User: The target is the FeoA domain protein from Methanocella: MSGKLDRTVNVGKYKGGEAQVRTILGSQGLDAKTIVLKTHDQHNESWDIVLANGKKVQLLASKKNPSVTIKEV

The starting nanobody, numbered sequentially rather than by an antibody scheme, is: QVKLEESGGGLVQAGGSLRLSCAASERLDDDDFVAWFRQAPGAEREFVAVIDLDDDKTYYADSVKGRFTISRDNAKVTVYLQMNNLKREDTAVYFCAVEAEDEDSPDGWRGYYWGQGTQVTVSS

A model of the two together, with the target as the first chain:
Amino acid sequence: MSGKLDRTVNVGKYKGGEAQVRTILGSQGLDAKTIVLKTHDQHNESWDIVLANGKKVQLLASKKNPSVTIKEV
Amino acid sequence: QVKLEESGGGLVQAGGSLRLSCAASERLDDDDFVAWFRQAPGAEREFVAVIDLDDDKTYYADSVKGRFTISRDNAKVTVYLQMNNLKREDTAVYFCAVEAEDEDSPDGWRGYYWGQGTQVTVSS
């Protein structure tokens, strides 16, 4: 059952930050209750997300990659 | 540093409409995002809507989808929140925020710059 939310999303350019993460989740029909930056360096971010339905996903993104990974936790 | 001022809040009956404005002190950057958040008494601040200033894509919290619309003017100095079919649970202080590169962050983090908020009260 886990992994049904797993996907790669082409965003063109990952700029970083919570607002773009919300737009990415919204483009996938995912309603976030909480969004927490887990790790951050010059190019990469990982985000822990609790959806309104209680499911948890992680979002992995890089400013050097036009695609963002969402995986169910 | 851009400064934001919300306006348009007030008292409105359930089922009514309001239009909030968020005026920026200067033209907003195409690379930035503008969001509306709200905070009811005793609650945590919650996300309402976001617009990507680069391509005008918008996304909404499920609780407001279909009732609220975020938009901006052509000059990118004002962002709006049109709120229709208001409910008592929409009562809150509404904040606009710009997510932009944080000049004080050594890693180029993007963070929110907030307005002072405008009160919306929905009566029965």

Expert: None of these binders has been made or assayed, so all structures and binding effects are predictions.

User: The first round is Tyr59Lys, in CDR2. How does it fare?

Expert: It is predicted to be harmful. Tyr59 lies against the target's helix at Thr23, Gly26 and Ser27. Lysine keeps only Gly26 and adds a salt bridge to target Asp31, while the binder's own Asp31 loses its bridge to target Lys15. Covering the helix with a ring seems worth more than the new charge pair. The starting sequence remains the template, the best design so far.

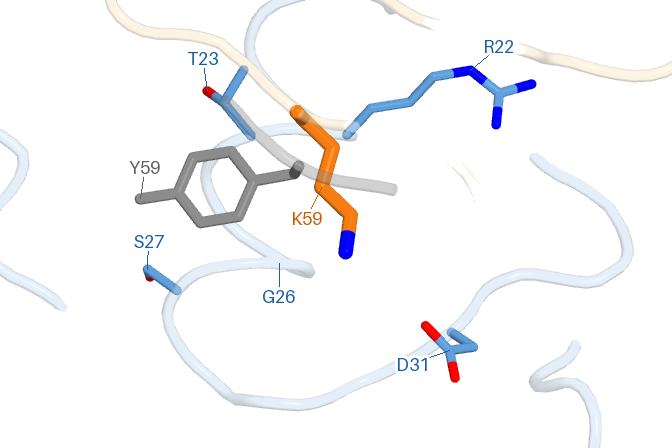
Tyr59Lys, with the old side chain gray, the new one orange, and target residues including Thr23, Gly26, Ser27 and Asp31 blue. These views use one predicted model apiece and draw its polar contacts as dashes; only those that persist from model to model count as bonds in the text.

User: What about Asp107Asn, in CDR3?

Expert: This substitution is predicted to be harmless but no improvement, so it is not kept. Aspartate only grazes target His40 and Lys63, and asparagine brushes those plus Asp41 and Gln42. With such light contact, the charge probably matters little.

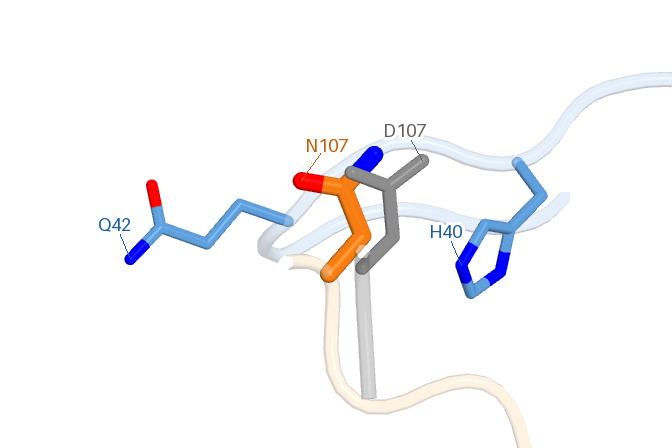
Asp107Asn beside target His40 and Gln42.

User: And Phe33Gln, in CDR1?

Expert: That is predicted to be very harmful. Phe33 rests against target Lys15, Ala19, Gln20 and Thr23, whereas the glutamine variant has no reliable placement on the target. A flexible polar chain is probably a poor replacement for a flat, nonpolar face on this helix.

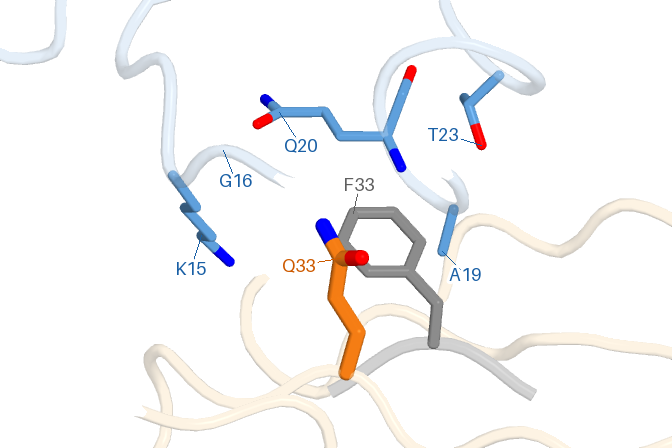
Phe33Gln overlaid on the template's pose, near target Lys15, Ala19, Gln20 and Thr23.

User: What does Arg110Gly do in CDR3?

Expert: The prediction is that it is harmful. Arginine lies along target Lys15 and Gly16, while glycine hardly reaches Lys15. Some contacts appear elsewhere, but binder Phe33 loses target Lys15, and binder Tyr112 loses target Glu18 and Ala19. The arginine may help hold those rings in place.

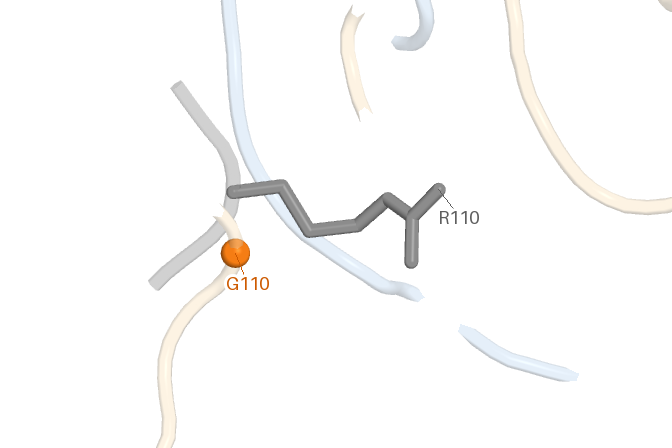
Arg110Gly, with the template superimposed on the new pose.

User: Next door, how does Trp109Tyr turn out?

Expert: It is predicted to be harmless, without a gain, and the template stays. Tryptophan contacts target Leu37 and His40; the smaller tyrosine just skims His40. Binder Asp31 also loses its salt bridge to target Lys15, and binder Tyr112 its contact with target Ala19. The contacts do not explain why these losses cost so little.

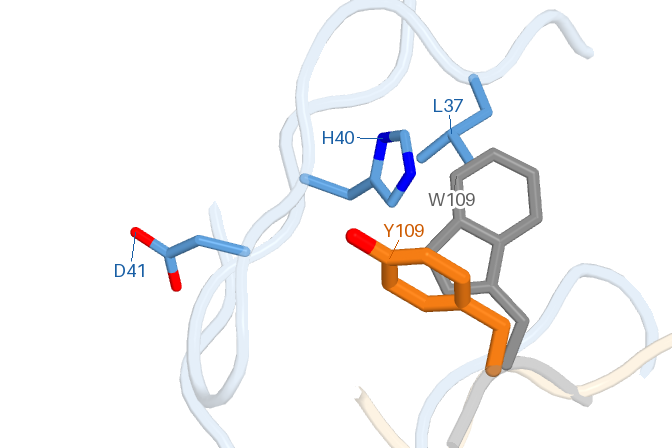
Trp109Tyr with target Leu37, His40 and Asp41.

User: What happens with Val50Trp, in CDR2?

Expert: A strongly harmful effect is predicted. Valine sits against target Thr23, and with tryptophan no convincing bound arrangement emerges. The space against the helix likely suits a compact side chain and cannot take a double ring.

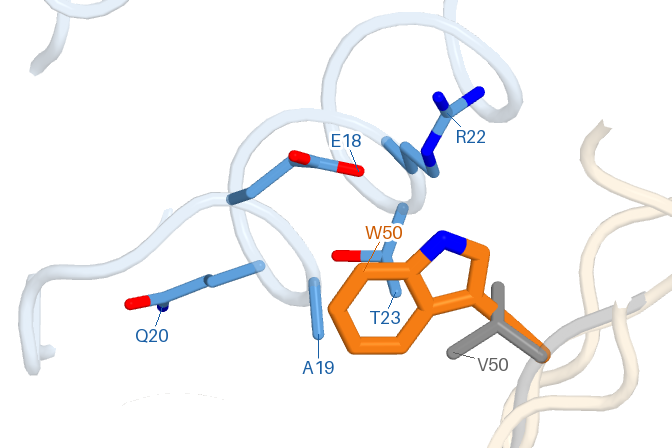
Val50Trp placed on the template's pose, by target Ala19, Arg22 and Thr23.

User: And Glu99Ser, in CDR3?

Expert: This too is predicted to be very harmful. Glu99 nestles against target Gly17, Glu18 and Ala19 and hydrogen-bonds to the backbone of the last two. A helix begins here, and the free backbone NH groups of a first turn generally welcome a carboxylate. Serine, which yields no dependable complex, is presumably too short and lacks the charge.

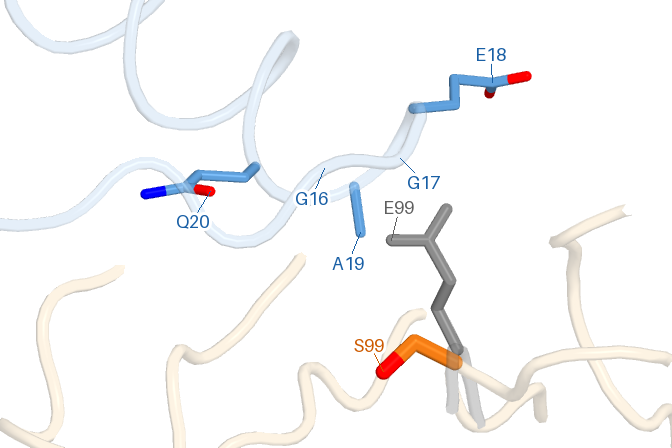
Glu99Ser overlaid on the template's pose, with target Gly17, Glu18, Ala19 and Gln20.

User: The next round is Pro106Asp, also in CDR3. What is the result?

Expert: It is predicted to be helpful, and the variant becomes the template. Neither residue makes lasting contact with the target. Elsewhere, backbone hydrogen bonds form between binder Asp31 and target Lys15 and between binder Asp62 and target Asp31, and binder Trp109 reaches target Tyr14. Removing proline's backbone constraint may let the loop settle better.

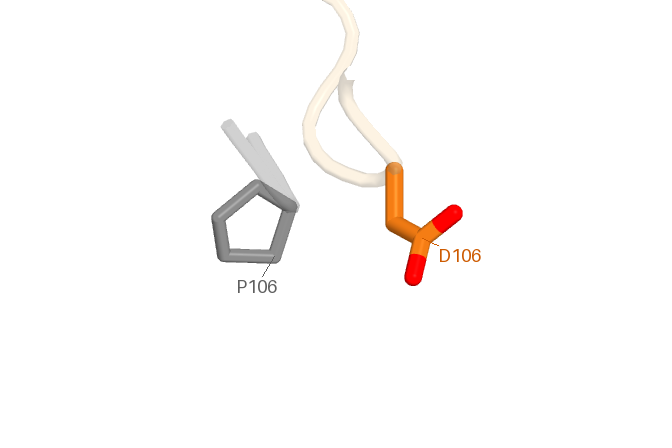
Pro106Asp, with the previous binder superimposed on the new pose.

User: Back in CDR1, what about Phe33Tyr?

Expert: The substitution is predicted to be harmless, with no advantage, so phenylalanine stays. Tyrosine keeps target Ala19, Gln20 and Thr23 but gives up Lys15, and binder Tyr112 loses a hydrogen bond to the backbone of target Ala19. Set beside glutamine, this suggests that the aromatic ring is what matters.

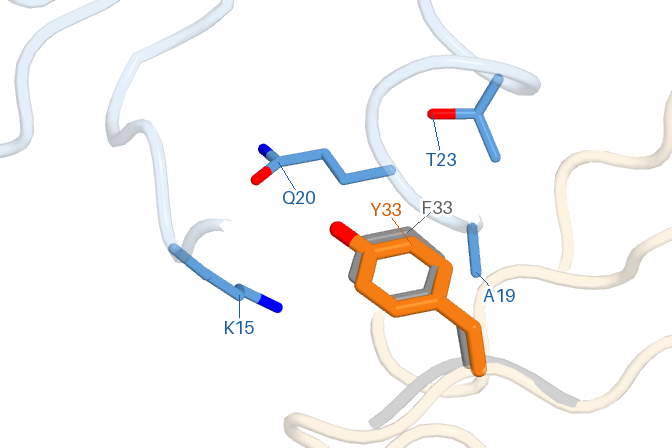
Phe33Tyr among target Lys15, Ala19, Q20 and Thr23.

User: How does Tyr112Phe fare, in CDR3?

Expert: It is predicted to be helpful and joins Pro106Asp in the template. Both rings lie against target Glu18 and Ala19, but phenylalanine lacks the hydrogen bond to the Ala19 backbone. No new contact explains the gain. Possibly that bond does not repay the cost of stripping water from the hydroxyl.

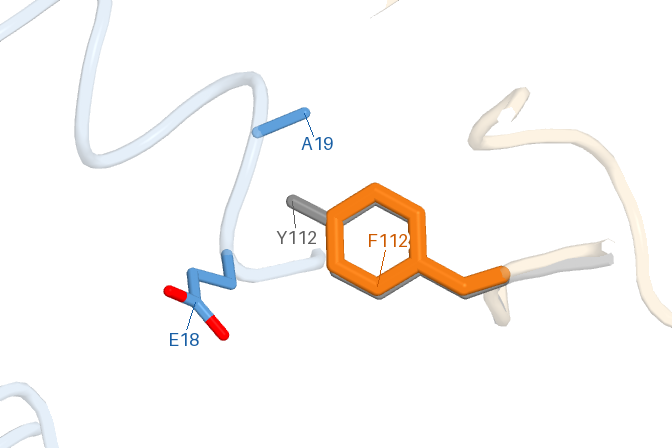
Tyr112Phe next to target Glu18 and Ala19.

User: What does Glu99Tyr do?

Expert: It is predicted to be severely harmful. In this template, glutamate hydrogen-bonds to the backbone of target Glu18, Ala19 and Gln20. With tyrosine, the binder's position becomes uncertain. Since both a small and a large neutral residue fail, the carboxylate itself appears important.

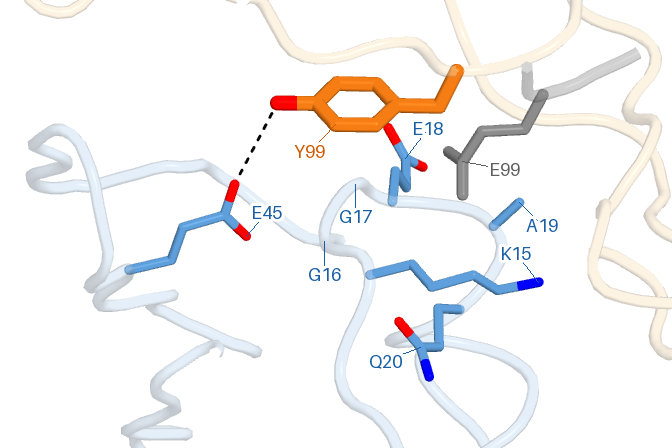
Glu99Tyr with target Lys15 through Gln20 and Glu45.

User: And Val50Gln?

Expert: Here the predicted effect is very harmful. Glutamine scarcely meets target Thr23, where valine fits closely. Binder Asp31 loses its salt bridge to target Lys15, and binder Asp62 loses its packing and hydrogen bond with target Asp31. Together with tryptophan, this points to a need for something small and nonpolar.

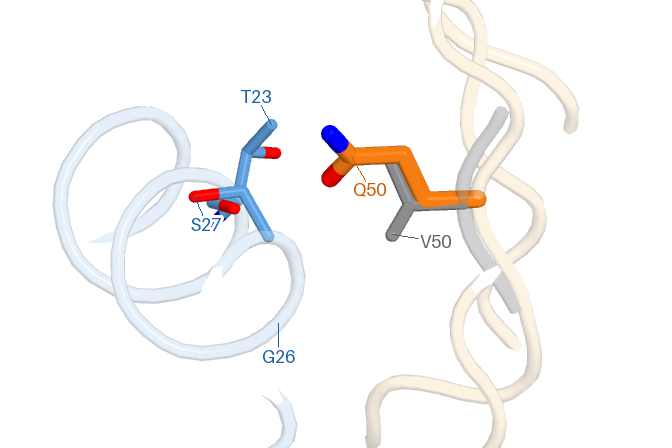
Val50Gln, with the template superimposed on the new pose, near target Thr23, Gly26 and Ser27.

User: What comes of Arg110Val?

Expert: Valine is predicted to be very harmful. It touches target Lys15 and Gly16, where arginine now touches only Lys15. Yet despite some other gains, binder Phe33 loses target Lys15, and binder Phe112 loses target Glu18 and Ala19. These losses mirror those with glycine, suggesting that the long arginine supports the surrounding interface.

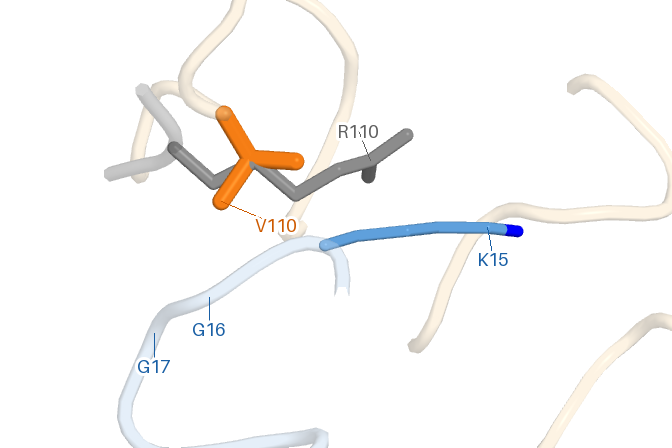
Arg110Val beside target Lys15, Gly16 and Gly17.

User: What about Asp106Ser?

Expert: It is predicted to be harmless and no better, so aspartate stays. Neither side chain holds a contact with the target, though binder Phe37, in the framework, now meets target Glu18. The earlier gain here therefore probably owes more to losing proline than to adding charge.

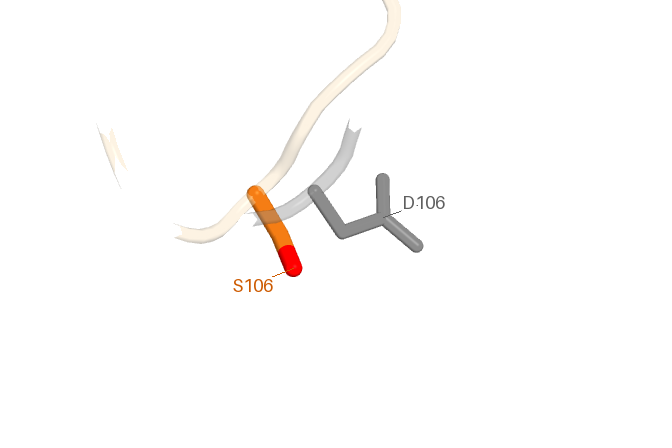
Asp106Ser in the binder's CDR3.

User: How does Gly111Thr, in CDR3, turn out?

Expert: This one is predicted to be helpful and enters the template. Neither residue steadily touches the target. Binder Phe37 gains contact with target Glu18, but it also does so with Asp106Ser, to no benefit, so that is unlikely to be the whole reason. Threonine may steady the backbone between binder Arg110 and Phe112.

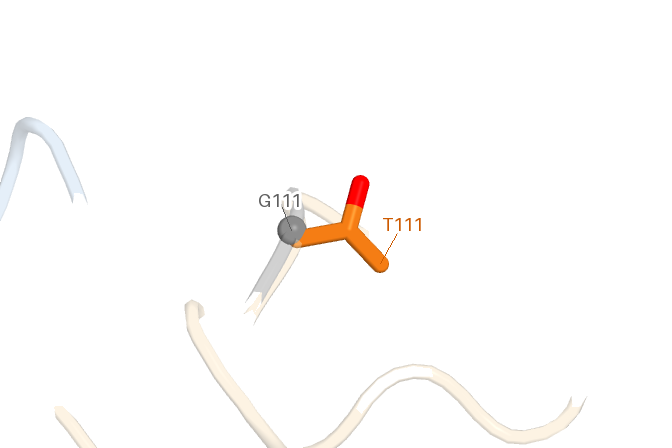
Gly111Thr in the binder's CDR3.

User: And Glu99Tyr on this template?

Expert: Again it is predicted to be very harmful. Glutamate still bonds to the backbone of target Glu18, Ala19 and Gln20, and the tyrosine variant finds no trustworthy fit. Thr111 apparently cannot make up for that anchor.

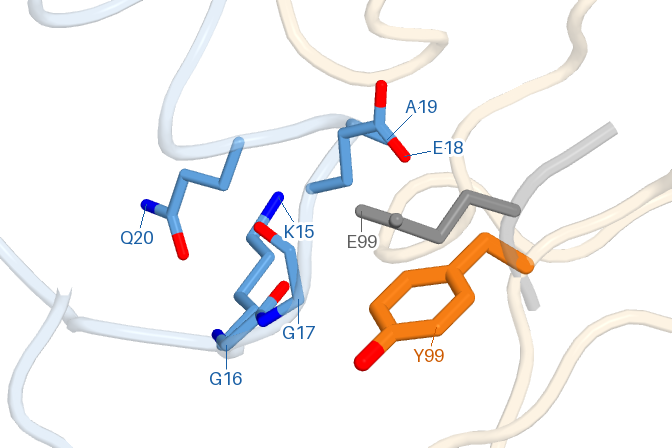
Glu99Tyr with target Lys15 through Gln20.

User: Which design is best overall?

Expert: Pro106Asp+Gly111Thr+Tyr112Phe, which is predicted to be far better than the start. Its sequence is: QVKLEESGGGLVQAGGSLRLSCAASERLDDDDFVAWFRQAPGAEREFVAVIDLDDDKTYYADSVKGRFTISRDNAKVTVYLQMNNLKREDTAVYFCAVEAEDEDSDDGWRTFYWGQGTQVTVSS

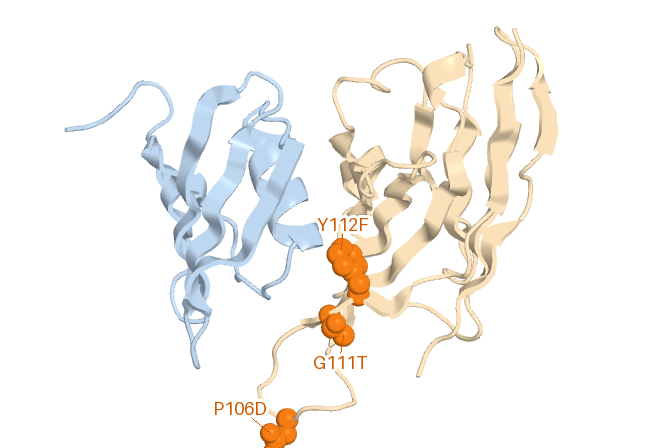
The final complex, with the target pale blue, the binder pale orange and the side chains of Pro106Asp+Gly111Thr+Tyr112Phe as orange spheres.

User: So what does this target want from a binder?

Expert: The predictions favor a binder that caps the target's helix and covers its side. That means a carboxylate at binder position 99 for the backbone of target Glu18 to Gln20, aromatic rings at binder positions 33 and 59, a compact nonpolar residue at 50, and phenylalanine over tyrosine at 112. Binder Arg110 and Asp31 engage target Lys15. In the final model, binder Trp109 also lies against target Tyr14, Gly16, His40, Gln42 to Glu45 and Lys63, although tyrosine is tolerated there in the starting design.

Away from direct contact, the predictions favor aspartate or serine over proline at 106 and threonine over glycine at 111. They disfavor removing the carboxylate at 99, trading the rings at 33 or 59 for flexible polar chains, putting a bulky or polar residue at 50, and shortening Arg110.